Variants of a minibinder against Immunity protein 50

The starting design is a 94-residue helical minibinder that rests its second helix against Immunity protein 50 from Pseudomonas.

Target sequence: MKFWNDFDRSIFFNKVFSMPIPIGEIVLFSIDIDNHRSHITLAFDIPEIPDKPPEKWTSEGFNTCRIGLSCGELSDVIIKNIPTLNSLHMTVQKQDDFFLARAESADSLIEFKTKYPSLCGPSVYINDPDSACC

Starting design: HLSPEEELAIRLLEKAGAEPTPKAIDRAAFVVSFLMSYYGISADKFAEKVDAEKGSEPVDALLDFVAQVANAENPDDVEYTEEVESQIDELLNQ

The two are predicted to dock like this:
Amino acid sequence: MKFWNDFDRSIFFNKVFSMPIPIGEIVLFSIDIDNHRSHITLAFDIPEIPDKPPEKWTSEGFNTCRIGLSCGELSDVIIKNIPTLNSLHMTVQKQDDFFLARAESADSLIEFKTKYPSLCGPSVYINDPDSACC
Amino acid sequence: HLSPEEELAIRLLEKAGAEPTPKAIDRAAFVVSFLMSYYGISADKFAEKVDAEKGSEPVDALLDFVAQVANAENPDDVEYTEEVESQIDELLNQ
């Protein structure tokens, strides 16, 4: 997989970005594991900003784009050193029978196999600790 | 436990005459979650607008789109057309 646009459920992502957006750096927001369903959801920020936002987003202002991956039929889940503020480098590689998702830094690793990765979002917000509008 | 998005998705599927299977709910919640973000509205406000405009062209377009995504062989083949967007704009845009 080269682009976020390559995932299932990218129709809304494609609406707010005019160009394909490469998979790469993320800032992880949450990990949600539903073990009963063999499911993991990652929510994270990407550095790219929608260039085709709706009027509502423009009028309220934003500086950050959030997306996620919803992943079913998990195996081989590894989580080491839950990330705090550092970015992770994400890759998703298609194998014969599954996708290998890997997000890593020098200190942290999140890796798992999934049969059904799909995109979540997009959404936008203001991430500015000095801002009074939060 | 159902999220507000999933609860609204079930209501929309029932209004559309679609079976609220786990798969259909997940797909409808995907649509609802985006529309809530896109228009900056809560699930309660979204539901309120749907109920207030019951039987209108905007509501019918929304329900048809949700049902198409829920029932499609591949939901990514369902097109979010300018016509559908215009109707949803009329319903949800403040």

All structures and binding outcomes here come from computation, and none from measurement.

On the binder's helix 2, F30, V31 and F34 gather around target F12, joined by the binder's F65 from helix 4 and Y80 from a loop. Farther along helix 2, S37 makes a backbone hydrogen bond to target W57, and Y38 lies against target K15 and P54. Salt bridges flank this hydrophobic cluster, linking binder D26 to target R9 and binder E85 to target K15. Binder D76 hydrogen-bonds to the backbone of target R9.

Each trial is compared with the baseline, the best design so far. Below, residues belong to the binder unless marked as the target's.

1. Problem: How does V78I, which adds a carbon to a loop side chain, affect the design? Solution: It ranks about the same, and the baseline stays. Valine and isoleucine both only graze target I11, so the extra carbon appears to find little to pack against.

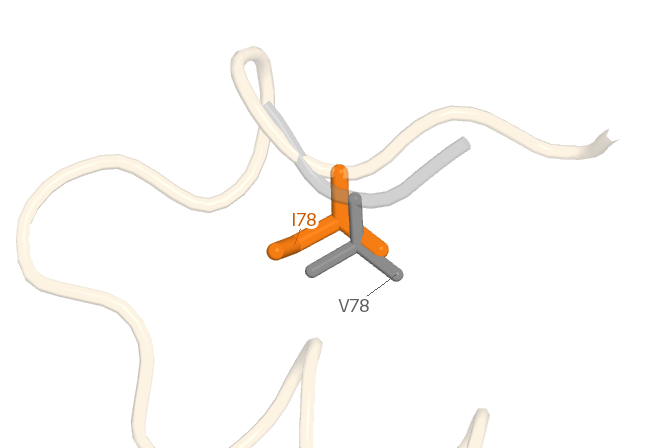
V78I is shown with the old side chain gray and the new one orange; target residues, blue in other close-ups, are too distant to be drawn. These views use one predicted model apiece and draw its polar contacts as dashes; only those that persist from model to model count as bonds in the text.

2. Problem: What follows from E85D, which shortens an acidic side chain on helix 5? Solution: Computed binding goes up, and E85D joins the baseline. Aspartate keeps the salt bridge to target K15 without glutamate's packing against it, while F65 eases away from target F12. A shorter, less flexible chain may form the charge pair at lower cost, though the contacts alone do not explain the gain.

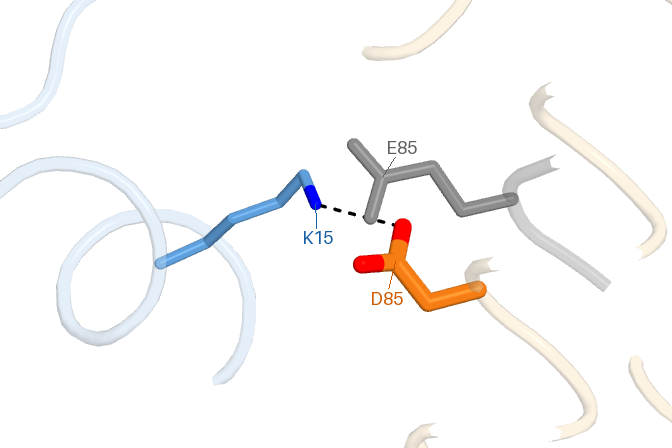
E85D is shown beside target K15.

3. Problem: D26R reverses a charge on helix 2. How does it fare? Solution: The variant is predicted to bind worse and is set aside. The salt bridge to target R9 disappears, the new arginine sits near the similarly positive target R37, and F30 loses its packing on target I11. This basic patch seems to suit an acidic partner.

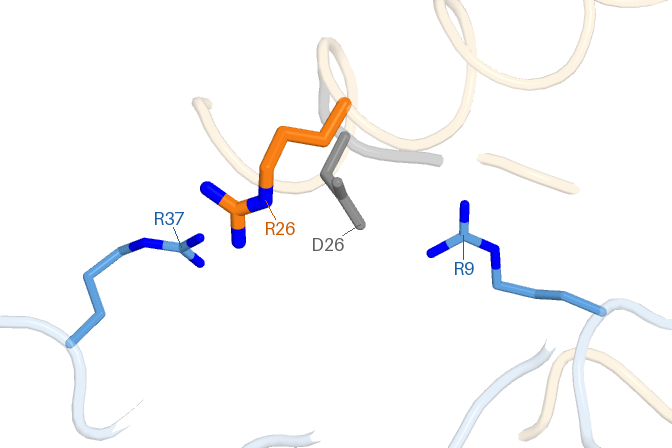
D26R is shown with target R9 and R37.

4. Problem: What does R27P do one position along? Solution: Predicted binding is essentially unchanged, so R27 remains. Proline removes a positive charge near target R9 and makes only faint contact there. Any relief from repulsion may be offset by proline's poor fit in a helix.

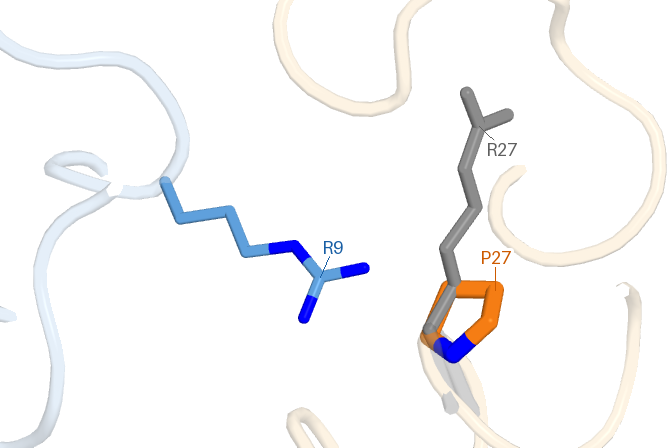
R27P is shown next to target R9.

5. Problem: F65W enlarges an aromatic side chain on helix 4. What is the result? Solution: The modelled interface deteriorates, and the mutation is dropped. Tryptophan presses against target I11 and F12, which phenylalanine only brushes. However, F30 loses its packing on target I11, as does Y80 on target F12 and K15. The larger ring apparently gains contact at its neighbours' expense.

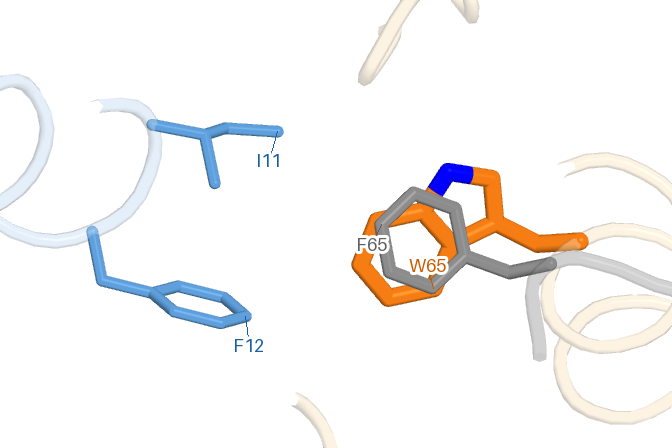
F65W is shown with target I11 and F12.

6. Problem: How does N74L, which makes a polar loop residue hydrophobic, compare? Solution: The ranking holds about level, and the baseline stands. Asparagine skims target D8, whereas leucine has no lasting partner. S37 gains a hydrogen bond to target W57, perhaps balancing the loss of D76's bond to the target R9 backbone and of some packing by F30 and Y80.

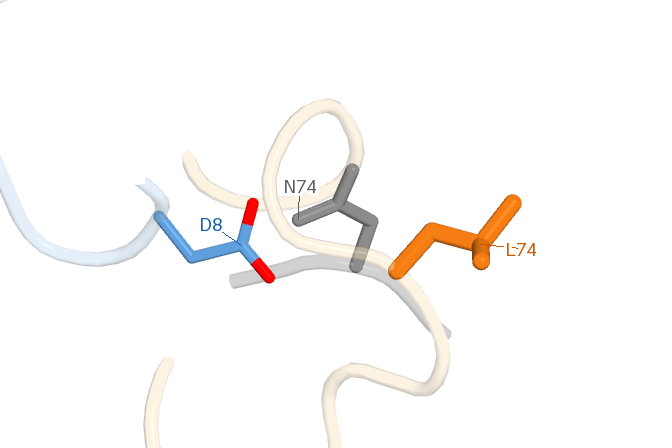
N74L is shown near target D8.

7. Problem: What happens when F34L replaces a ring on helix 2 with a branched side chain? Solution: Computed binding goes down sharply, so F34 stays. Phenylalanine spans target F12, K15, W57 and P122, while leucine reaches target F12 and G121. The binder shifts, with L35 and Y38 replacing F30 and V31 against target F12. Hydrophobicity alone seems insufficient to hold the original arrangement.

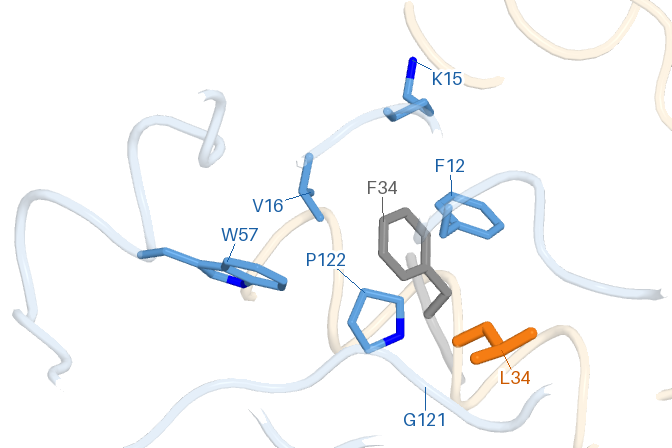
F34L is shown among target F12, K15, V16, W57, G121 and P122.

8. Problem: D26Y exchanges an acid for an aromatic ring. Where does it rank? Solution: It ranks far lower and is discarded. Tyrosine gives up the salt bridge for glancing contact with target R9 and S70, and Y80 takes over from F30 against target I11. As with D26R, losing the charge pair is the likely cost.

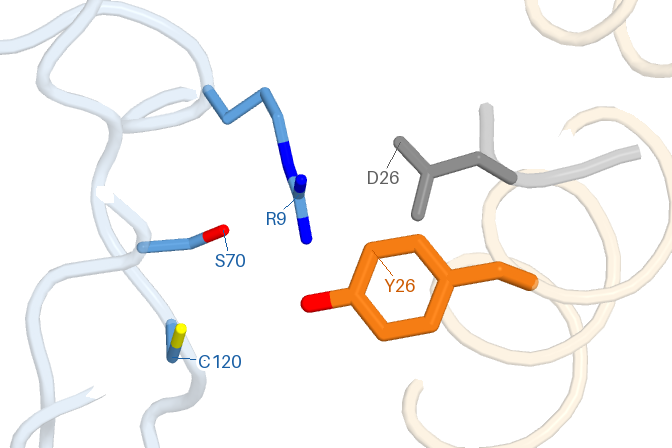
D26Y is shown with target R9, S70 and C120.

9. Problem: What is the effect of F34D, which puts a small acid on helix 2? Solution: It is expected to reduce affinity and is not kept. Of phenylalanine's partners, aspartate retains only target F12. The binder moves, so that D26 pairs with target R37 instead of target R9, and F30 leaves target I11 and F12 for target S70. This again suggests that the F34 ring sets the binder's position.

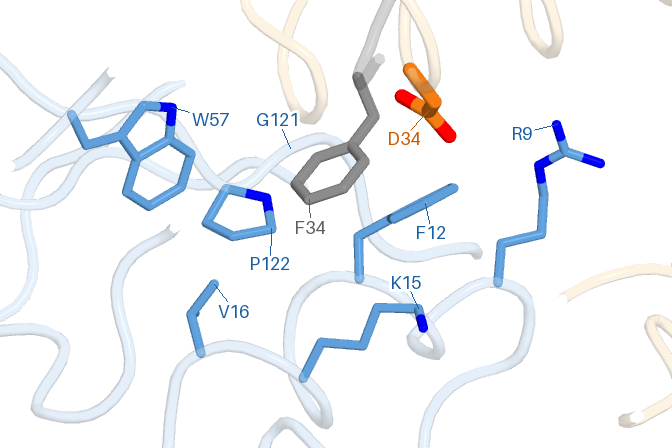
F34D is shown among target R9, F12, K15, V16, W57, G121 and P122.

10. Problem: How does the design respond to P75V, in the loop beside D76? Solution: The modelled interface improves greatly, and P75V joins E85D in the baseline. Proline has no consistent contact, but valine lies against target R9 and makes a backbone hydrogen bond to target D8. D76 gains the same kinds of contact with those residues, and S37 adds a hydrogen bond to target W57. Replacing proline frees a backbone NH and relaxes the chain, which plausibly lets the loop settle onto the target.

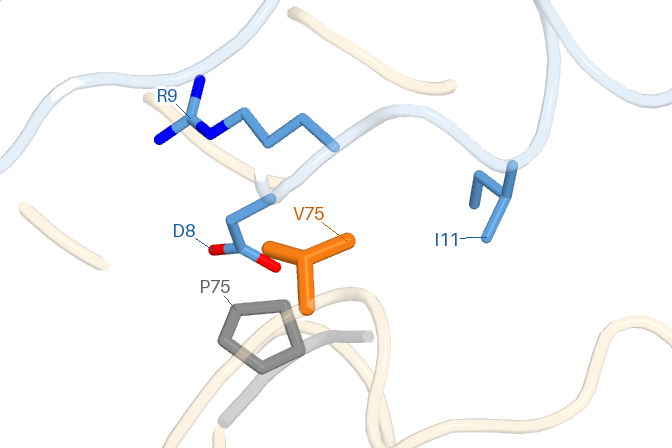
P75V is shown with target D8, R9 and I11.

11. Problem: V31Y places a large ring on helix 2. What happens? Solution: The design is predicted to bind much worse, and V31 is retained. Either residue contacts target F12, but with tyrosine, Y80 replaces F30 against target I11 and V75 loses its backbone bond to target D8. The ring is probably too bulky for the space valine fills.

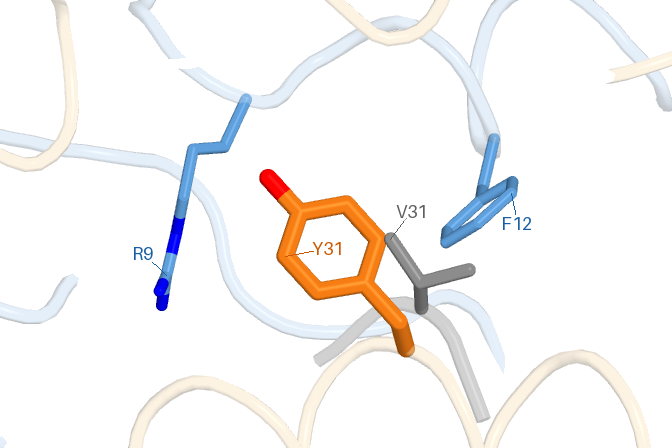
V31Y is shown beside target R9 and F12.

12. Problem: What comes of Y39D, an acid farther along helix 2? Solution: The variant ranks lower, leaving the baseline unchanged. Both side chains merely brush target K56, and aspartate forms no salt bridge with it. F34's packing and an S37 hydrogen bond at target W57 are lost, along with V75's bond to target D8, so the effect may be indirect.

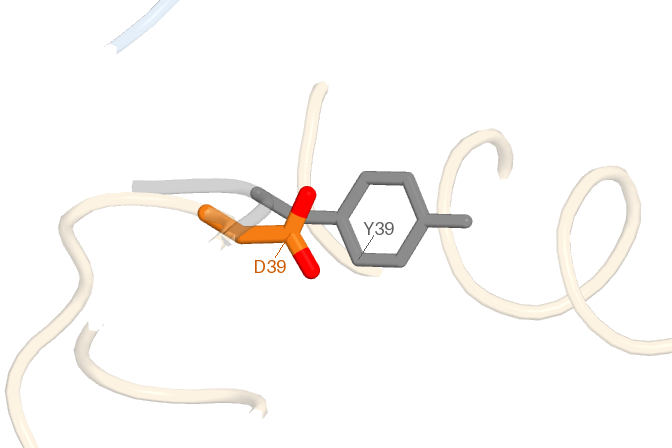
Y39D is shown with no target residue near enough to be drawn.

13. Problem: How does V75K, which brings a positive charge to the loop, perform? Solution: Computed binding falls, so valine stays. Lysine keeps the backbone bond to target D8 and adds a hydrogen bond to the target N5 backbone, but gives up the packing on target R9. D76 also loses its backbone bond to target D8. A compact, uncharged side chain may sit more comfortably by the target's arginine.

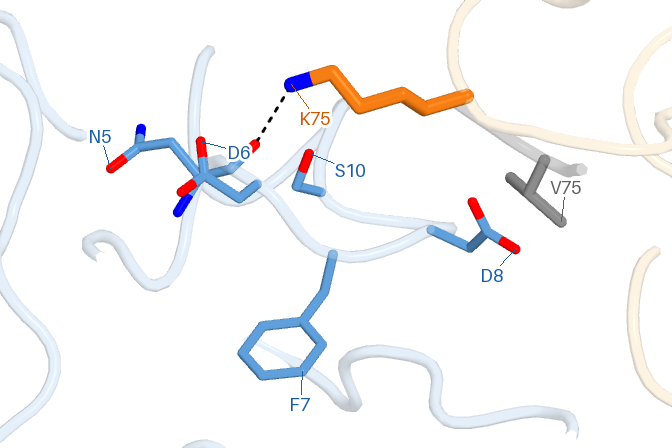
V75K is shown with target N5, D6, F7, D8 and S10, the old binder overlaid on the new pose.

14. Problem: F65Y adds a hydroxyl to the ring on helix 4. What does that do? Solution: It is expected to enhance affinity, and the baseline now carries F65Y+P75V+E85D. Phenylalanine lightly touches target I11, and tyrosine grazes both target I11 and F12. Meanwhile, F34's packing on target W57 lapses, as do the hydrogen bonds that S37 and V75 gained in trial 10. These contacts do not account for the improvement.

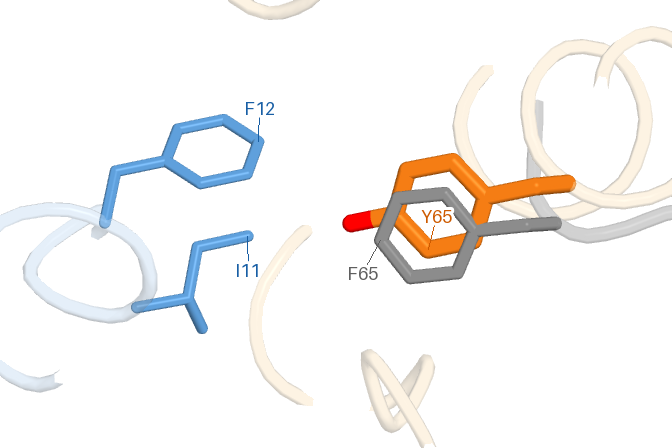
F65Y is shown next to target I11 and F12.

15. Problem: What results from F30V, a smaller hydrophobic residue on helix 2? Solution: The modelled interface deteriorates severely, and F30 is kept. Phenylalanine covers target R9, I11 and F12, none of which valine reliably reaches. The D26 salt bridge and D76 hydrogen bond to target R9 also vanish, suggesting that the ring helps position that arginine for its polar partners.

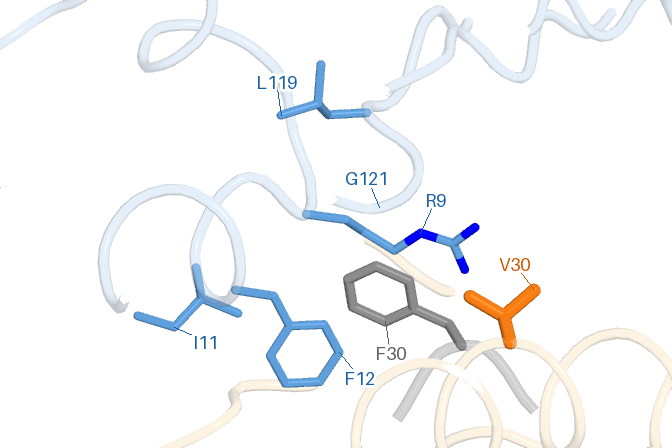
F30V is shown among target R9, I11, F12, L119 and G121.

16. Problem: Y38S keeps a hydroxyl but removes a ring from helix 2. How does it compare? Solution: It is predicted to bind worse and is not carried forward. Tyrosine lies across target K15, V16 and P54, while serine meets only the proline. F34 regains its packing on target W57, but that apparently cannot make up for the lost surface.

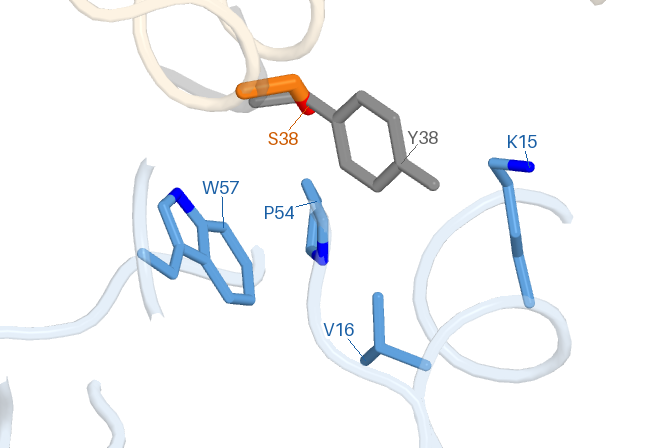
Y38S is shown with target K15, V16, P54 and W57.

17. Problem: Where does Y65V, a small branched residue on helix 4, leave the design? Solution: It ranks lower, so Y65 remains. The light contact with target I11 and F12 disappears and Y80 stops packing on target K15, although D76 gains a hydrogen bond to target S10. Taken with F65W, this suggests that a single ring is the size that best supports neighbouring side chains.

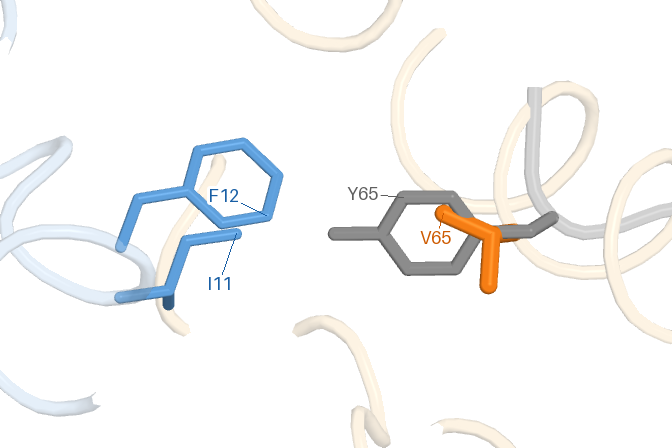
Y65V is shown near target I11 and F12.

18. Problem: What does V31S, a small polar residue on helix 2, change? Solution: Computed binding drops steeply, and the baseline holds. Serine still contacts target F12, while V75 loses its packing on target R9. A hydroxyl is probably a poor substitute for valine's hydrocarbon against an aromatic ring, so polarity appears to matter here as well as size.

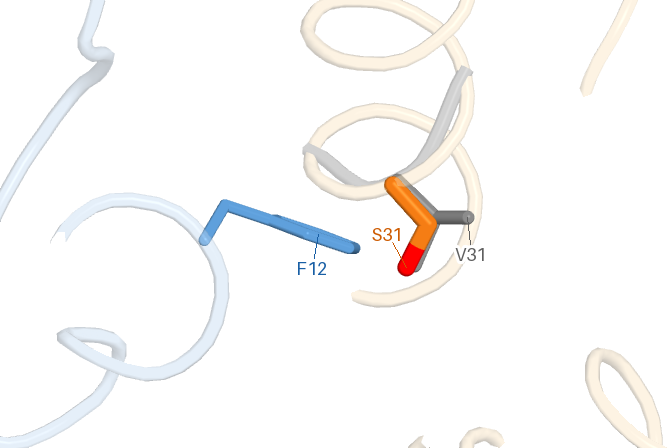
V31S is shown beside target F12.

19. Problem: How does F34D fare on the baseline that now includes V75 and Y65? Solution: It ranks far lower and is rejected. Aspartate keeps contact with target F12 and hydrogen-bonds to the target G121 backbone, but loses the ring's packing on target K15 and P122. The binder shifts again, taking D26 from target R9 to target R37 and pulling F30 off target F12. The gains elsewhere do not seem to make this ring dispensable.

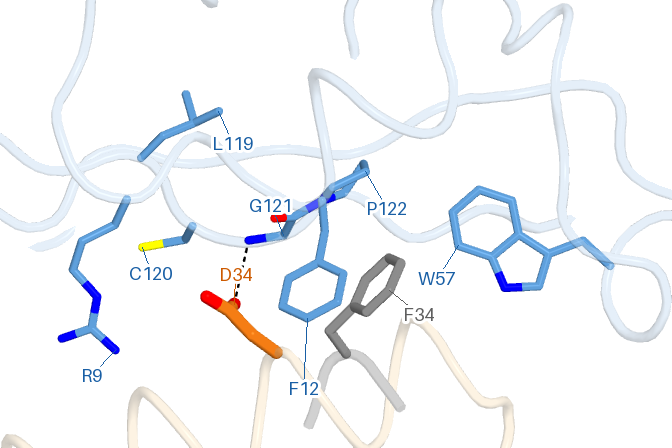
F34D is shown among target R9, F12, W57, L119, C120, G121 and P122.

The best design overall is F65Y+P75V+E85D, which ranks far higher than the start and has a confidently predicted interface.

Final design: HLSPEEELAIRLLEKAGAEPTPKAIDRAAFVVSFLMSYYGISADKFAEKVDAEKGSEPVDALLDYVAQVANAENVDDVEYTEEVDSQIDELLNQ

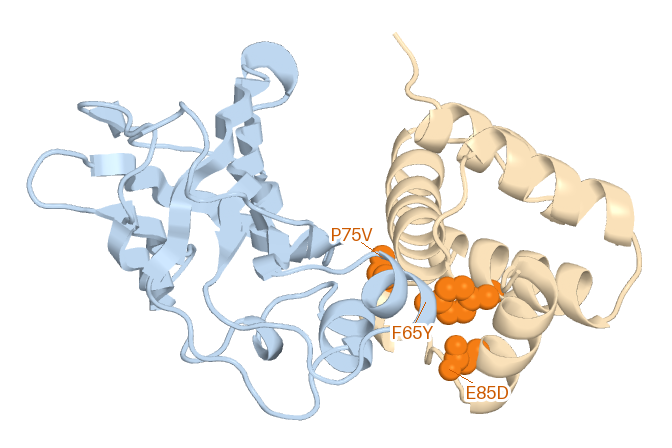
The whole final complex is shown with the target pale blue, the binder pale orange and the side chains of F65Y+P75V+E85D as orange spheres.

The predictions favor a binder that encloses target F12 in a closely fitted hydrophobic cluster. Helix 2 carries this interface, with phenylalanines at 30 and 34, a small nonpolar valine at 31, and a tyrosine at 38 reaching target K15, V16 and P54. Y80 completes the cluster, and at its edge tyrosine ranks best of the residues tried at 65.

Around that centre, the predictions favor aspartate at 26 for target R9, aspartate over glutamate at 85 for target K15, and valine at 75, which packs on target R9 alongside D76. The mutations tried at 27, 74 and 78 make little difference. Computed binding suffers when the rings at 30, 34, 38 or 39 are removed, when 31 becomes bulky or polar, or when 26 loses its acid. Tryptophan or valine at 65 and proline or lysine at 75 also rank lower.